# An antibody Fv against a Microbacteriaceae transcription initiation protein

## How the starting design sits

The starting design is an antibody Fv set against a transcription initiation protein from Microbacteriaceae, or possibly one domain of it. All structures and binding effects here are inferred by computation, and none is measured.

Target: MTHYLISFPSEAMVLSEEDFAIVVDTSHDVVREMRDAGVLVFAGGIDEGTPPVRVGADNAVSTGTYPQTVGLTGGFTVIDVATREEAVQWAARVAAGCRCTQELRAFHPDDLSRP

Starting design: VH: QVQLQQSGDDLVKPGASVKLSCKASGYAIRVYDTDWIKQRPGQGLEWIGRIDILYGKIYYNEIFKGKATLTVDISSSTAYIQLSSLSSEDSAVYFCARALPGTNLMGYWGQGTSVTVSS VL: DIQMTQSPASLSASVGETVTITCRTSGDILGQLAWYQQKQGKSPQLLVYNAAKLLDGVPSRFSGSGSVTQYTLKISSLQPEDFGNYYCQHYDESSATFGGGTKVEIK

Computed backbone of the complex, before any changes:
Amino acid sequence: MTHYLISFPSEAMVLSEEDFAIVVDTSHDVVREMRDAGVLVFAGGIDEGTPPVRVGADNAVSTGTYPQTVGLTGGFTVIDVATREEAVQWAARVAAGCRCTQELRAFHPDDLSRP
Amino acid sequence: QVQLQQSGDDLVKPGASVKLSCKASGYAIRVYDTDWIKQRPGQGLEWIGRIDILYGKIYYNEIFKGKATLTVDISSSTAYIQLSSLSSEDSAVYFCARALPGTNLMGYWGQGTSVTVSS
Amino acid sequence: DIQMTQSPASLSASVGETVTITCRTSGDILGQLAWYQQKQGKSPQLLVYNAAKLLDGVPSRFSGSGSVTQYTLKISSLQPEDFGNYYCQHYDESSATFGGGTKVEIK
Repeated sequence: MTHYLISFPSEAMVLSEEDFAIVVDTSHDVVREMRDAGVLVFAGGIDEGTPPVRVGADNAVSTGTYPQTVGLTGGFTVIDVATREEAVQWAARVAAGCRCTQELRAFHPDDLSRP
Repeated sequence: QVQLQQSGDDLVKPGASVKLSCKASGYAIRVYDTDWIKQRPGQGLEWIGRIDILYGKIYYNEIFKGKATLTVDISSSTAYIQLSSLSSEDSAVYFCARALPGTNLMGYWGQGTSVTVSS
Repeated sequence: DIQMTQSPASLSASVGETVTITCRTSGDILGQLAWYQQKQGKSPQLLVYNAAKLLDGVPSRFSGSGSVTQYTLKISSLQPEDFGNYYCQHYDESSATFGGGTKVEIK
């Protein structure tokens, strides 16, 4: 069993107001399918109205991101499945529900992060 | 085109209630937060509250609890604010606003409704 | 509970000048600050959020900056359409608080 990250940046989702309302529903339907199948760990969108901050080990806080993560926006889904092939199939369903192509990344297996 | 069309101005008596409307067009009202803001003549902006239909949350500024009640009728695409026990301090322009996508910032505003409480 | 102190309450400037408006907060708001413009008899309009992020369509002569408890809106090369009232706002999921406002008038 491996955790996979399914994600897209906000710029990848280009929708009319009418289509966006539909996609809110269809994306939630896919989240329910993953929950019902027992593969969902987490799903959520980045709140773009809350500014990112960088936090140092001494609790020092500064606004902004690393240059490489300026575009770390959009939606994120974490699933737990047996094979990469299963993860690809779920990513395709998320892509259909969100009407945008999803990026798929694997996490290293780490028993400490399992419930 | 995103628009918020607010109801016409009202002249009301002290102690009465009034219900103001904010008709949404060009978007699905259920998917964005709607905020209400008060502005007394010649004064600044005062946040009243926020209604989030998608997640079933209603938030009020503490000073408006018991004064204001926020609702949404999805079928008519209309948000409402009801103001109770009106006094002269409630005489103001009332704005509704829709959230900017992906945020709770007030990105789109109605034209405002003026409420005048007179004896 | 965040208190907002906006200054100055009013200022006069000529077209082409640079003006600065300041918003002080009672505690660290971690950049959760927006700026709105309101012209006489009109609705407010969002200009800046997240302290420095300019809304699409807002002229680049507007800029926001600041951190922790002090935030600034700068208007470079003031234009005739920029005269009006400006408000800062602290916001989060459950609340919003506006500053007292700054009236920008033509000299």

Residues are numbered sequentially along each chain, without an antibody numbering scheme.

The heavy chain covers a target helix. Heavy-chain V2, Y27, Y32 and R98 surround target E17, with Y32 also touching F20. Further along, heavy-chain R30 pairs with target D25, while heavy-chain V31 and L54 meet target V24.

The target loop from E48 to P51 lies against heavy-chain G102 and T103 and light-chain Q32, N50 and Y91, held partly by hydrogen bonds to its backbone. Light-chain L30 reaches target V61 on a strand.

## Where CDR-H3 and CDR-H1 meet the target

Trial 1 is heavy-chain L105->P, replacing a CDR-H3 leucine that only grazes target G49. The predicted call: worse. The variant cannot be placed on the target with confidence. So faint a contact hardly explains the loss, but proline restricts the backbone and may distort the loop.

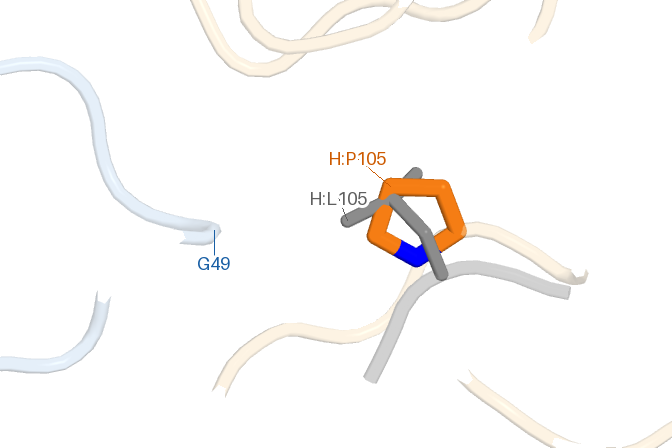
Heavy-chain L105->P near target G49, laid onto the earlier pose, with the old side chain gray, the new one orange and the target's residues blue. The close-ups each come from a single predicted structure, whose polar contacts are dashed; the description keeps to bonds found in a majority of the models.

Trial 2 is heavy-chain G26->W, at a CDR-H1 glycine that brushes target E17. The short version: likely worse binding. No reliable pose emerges. Glycine allows backbone angles that other residues resist, so tryptophan may strain the loop or crowd the helix.

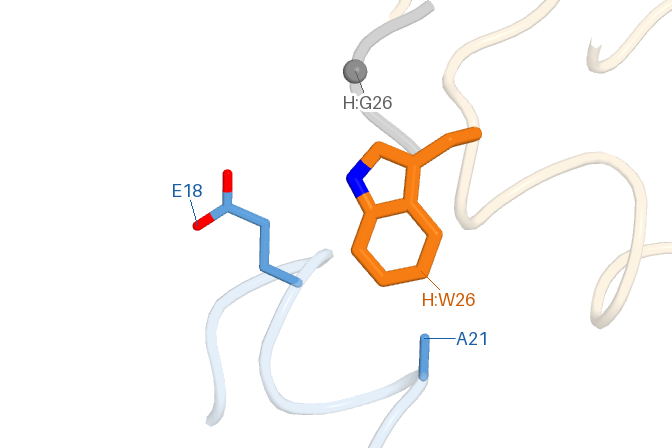
Heavy-chain G26->W, laid onto the earlier pose, with target E18 and A21.

Trial 3, heavy-chain T103->S, replaces a threonine resting against target E48 and G49. Judged against the running best, the variant's predicted hold is much looser. Its placement becomes uncertain. Serine keeps the hydroxyl but lacks the methyl, which suggests that the branched shape matters here.

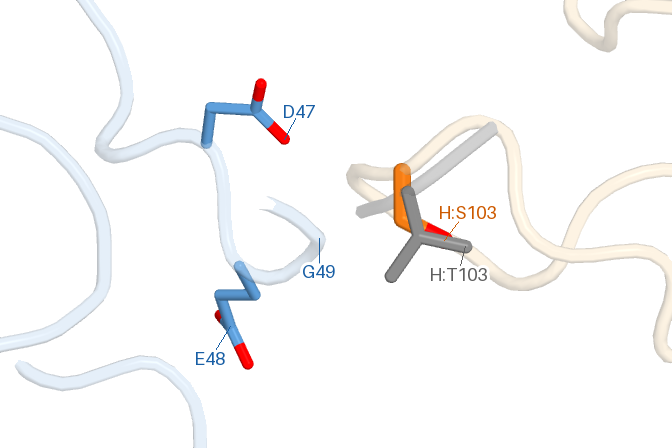
Heavy-chain T103->S beside target D47, E48 and G49.

Trial 4, heavy-chain V31->F, replaces a valine nestled against target A21 and V24. When evaluated, it is predicted to hurt binding badly. There is no dependable pose. Both residues are hydrophobic, so the likely trouble is a ring too large for this close approach to the helix.

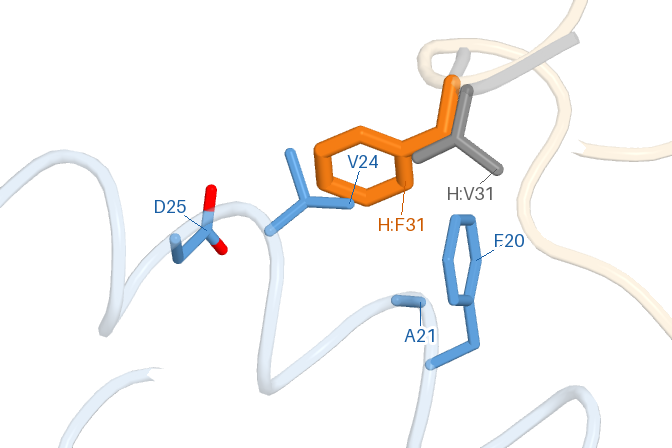
Heavy-chain V31->F with target F20, A21, V24 and D25.

## CDR-H3 beside the E48 loop

Trial 5 is heavy-chain G102->F, where glycine makes a backbone-to-backbone hydrogen bond with target E48. The predicted call: better. Phenylalanine keeps that bond and adds contact with target S10, F20 and E48, while light-chain L30 picks up target V53. The ring probably fills a vacant space between helix and loop. The replacement is carried forward in the running best.

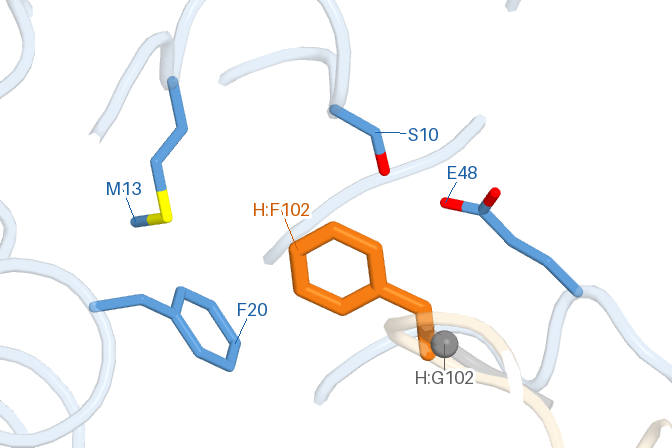
Heavy-chain G102->F among target S10, M13, F20 and E48.

Trial 6, heavy-chain N104->R, changes a residue with no lasting target contact. The short version: likely no change in binding. Arginine finds no regular partner either, so its charge apparently adds nothing here. N104 stays.

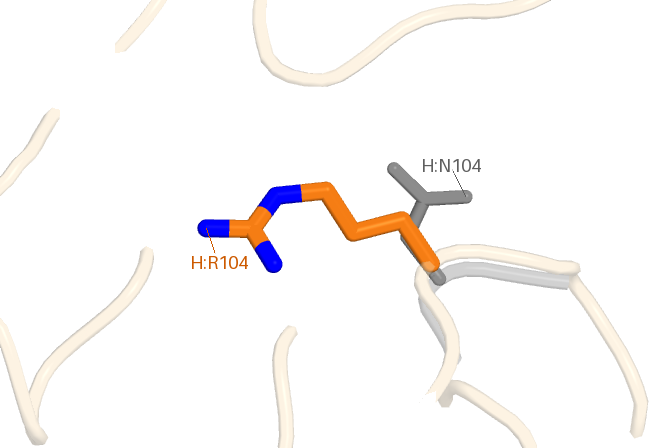
Heavy-chain N104->R, with no target residue close enough to draw.

Trial 7, heavy-chain T103->Q, returns to the threonine against target E48 and G49. Beside the running best, this variant's modelled hold is far looser. Glutamine still touches E48 but loses G49. Taken with serine, this suggests that polarity is not enough and that threonine's compact branch fits the loop.

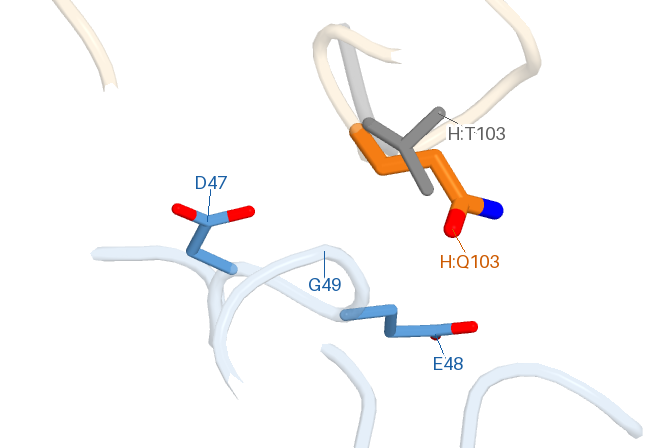
Heavy-chain T103->Q beside target D47, E48 and G49.

## The heavy chain along the helix

Trial 8, heavy-chain Y27->K, replaces a ring lying against target E17. Evaluation predicts that it hurts binding severely. The complex has no trustworthy arrangement. Although lysine could in principle pair with glutamate, the ring probably provides a broad surface and support for CDR-H1 that a flexible chain cannot.

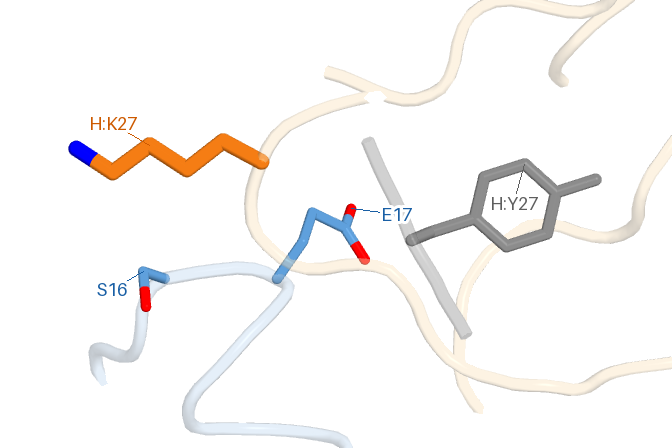
Heavy-chain Y27->K, laid onto the earlier pose, with target S16 and E17.

Trial 9 is heavy-chain L54->Y, at a CDR-H2 leucine touching target V24. The predicted call: no real difference. Tyrosine keeps V24, and both contacts and hydrogen-bonds to target H28. The contacts do not explain why this brings no gain, though an exposed hydrogen bond often only replaces one with water. L54 stays.

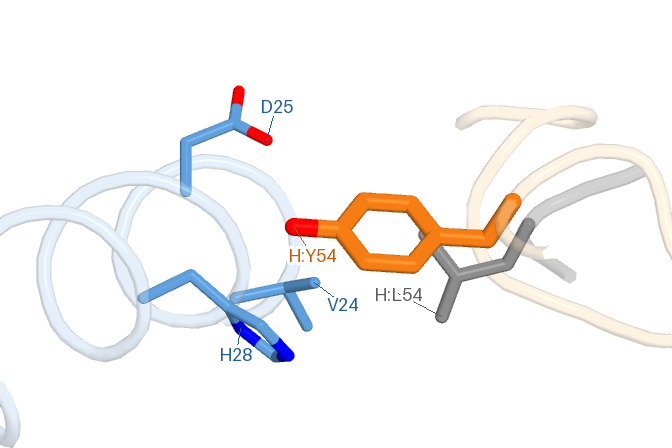
Heavy-chain L54->Y with target V24, D25 and H28.

Trial 10, heavy-chain F102->L, replaces the residue that contacts target S10, F20 and E48 and bonds to the E48 backbone. In short, binding is likely worse. Leucine retains only F20, the backbone bond goes, and light-chain L30 loses target V53. A smaller aliphatic side chain seems unable to span helix and loop.

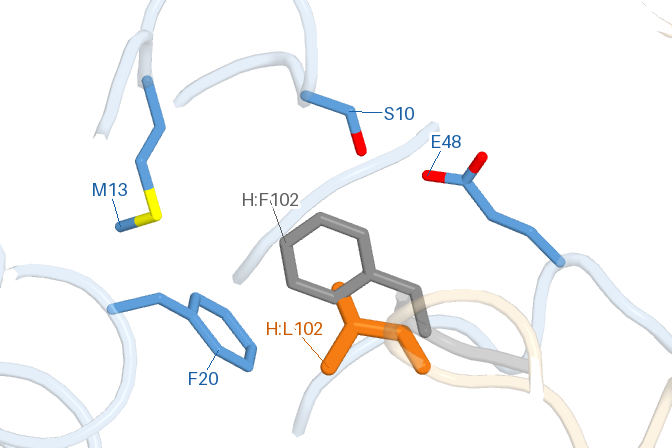
Heavy-chain F102->L among target S10, M13, F20 and E48.

Trial 11, heavy-chain Y32->K, replaces a tyrosine that hydrogen-bonds to target E17 and leans on F20. Judged against the running best, the expected hold is much looser. The variant settles into no clear pose. Tyrosine serves both an acid and an aromatic neighbor, and lysine's charge apparently cannot make up for that fit.

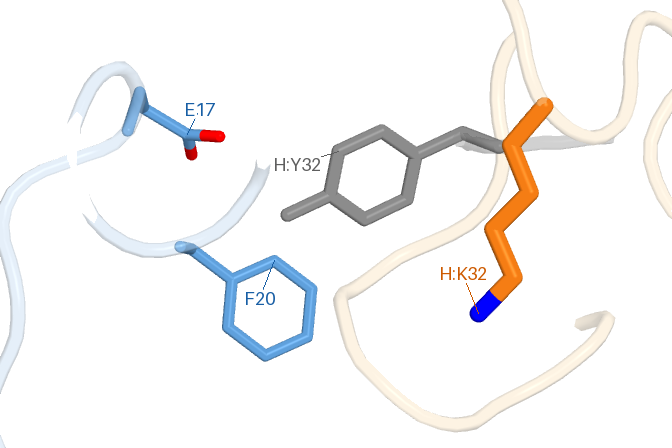
Heavy-chain Y32->K, laid onto the earlier pose, with target E17 and F20.

## The light chain at the loop

Trial 12 is light-chain Q32->Y, at a CDR-L1 glutamine resting against target P51. Once evaluated, it is expected to hurt binding greatly. Its position on the target is unresolved. Aromatic rings often stack well with proline, but this site may lack room for a rigid one.

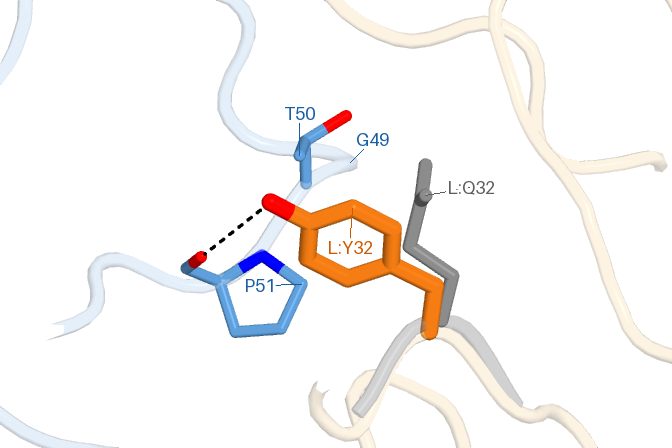
Light-chain Q32->Y with target G49, T50 and P51.

Trial 13 is light-chain Y49->F, at a framework tyrosine in marginal contact with target E48. The predicted call: about the same. Phenylalanine skims E48 just as lightly, and light-chain L30 loses target V53. Neither the hydroxyl nor that strand contact seems to matter much. Y49 stays.

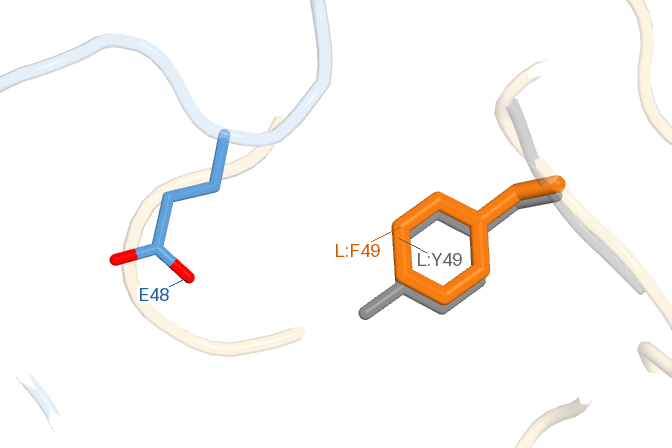
Light-chain Y49->F near target E48.

## CDR-H3 near F20

Trial 14, heavy-chain F102->I, again replaces the residue touching target S10, F20 and E48 and bonded to the E48 backbone. The short version: likely far worse binding. No convincing pose remains. Like leucine, isoleucine lacks the ring's reach, and its branch next to the backbone may also disturb the loop.

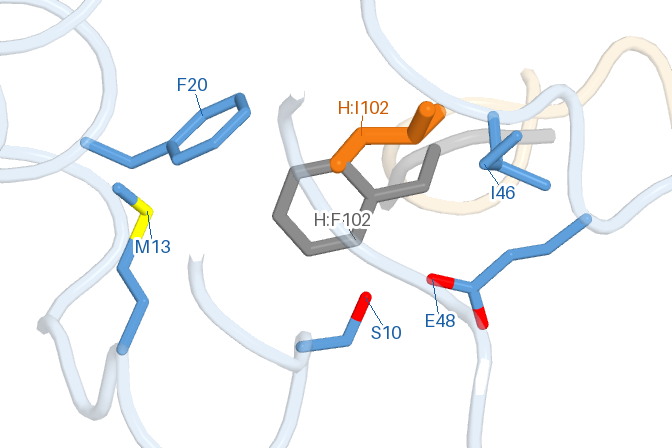
Heavy-chain F102->I among target S10, M13, F20, I46 and E48.

Trial 15, heavy-chain P101->R, replaces a proline with no persistent target contact. Judged against the running best, the variant's predicted hold is far firmer. Arginine forms a salt bridge with target E17, hydrogen-bonds to the backbone of target L15 and lies against F20. Heavy-chain Y32 now also presses on E17, heavy-chain R30 shows its starting bond to the target A21 backbone, and light-chain L30 loses target V53. Arginine's long stem and charged tip probably suit this mix of aromatic and acidic surface, though removing proline may also help. The replacement is kept.

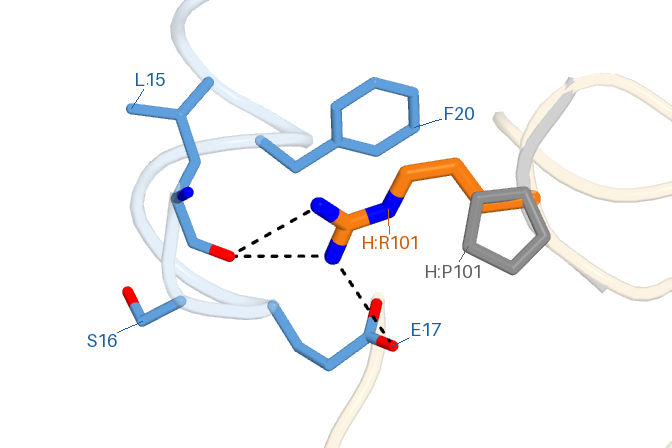
Heavy-chain P101->R with target L15, S16, E17 and F20.

## What the target wants

The best design overall carries heavy-chain G102->F and P101->R. It has a confidently modelled interface and is predicted to bind far better than the start.

Final design: VH: QVQLQQSGDDLVKPGASVKLSCKASGYAIRVYDTDWIKQRPGQGLEWIGRIDILYGKIYYNEIFKGKATLTVDISSSTAYIQLSSLSSEDSAVYFCARALRFTNLMGYWGQGTSVTVSS VL: DIQMTQSPASLSASVGETVTITCRTSGDILGQLAWYQQKQGKSPQLLVYNAAKLLDGVPSRFSGSGSVTQYTLKISSLQPEDFGNYYCQHYDESSATFGGGTKVEIK

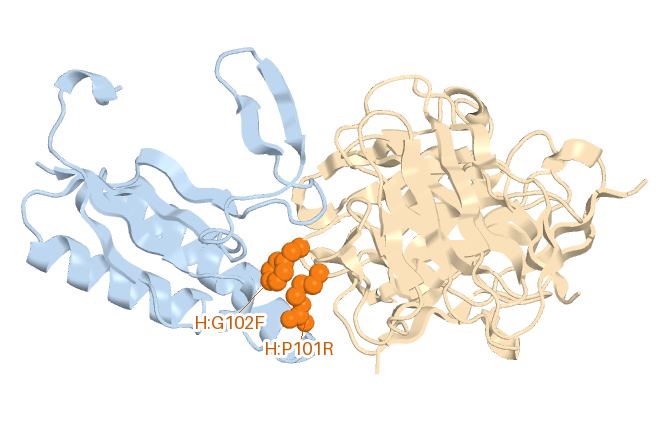
The whole final complex, with the target pale blue, the binder pale orange and the side chains that differ from the start as orange spheres.

The predictions favor a binder that grips target E17 and F20 together with the E48 to P51 loop. On the heavy chain, they favor arginine at 101 to reach E17 and the L15 backbone, an aromatic ring at 102 to span helix and loop, and threonine at 103 against E48 and G49. They also favor tyrosines at heavy-chain 27 and 32, a small hydrophobic residue at heavy-chain 31, and glutamine over tyrosine at light-chain 32. The salt bridges from heavy-chain R30 and R98 and the backbone bonds from light-chain N50 and Y91 appear in both the starting and final designs, but no trial tests them.

Heavy-chain 54 and 104 and light-chain 49 tolerate the replacements tried, without predicted gain. The predictions argue against trading the tyrosines around target E17 for lysine, adding large rings at heavy-chain 26 or 31, putting leucine or isoleucine at heavy-chain 102, and placing proline at heavy-chain 105.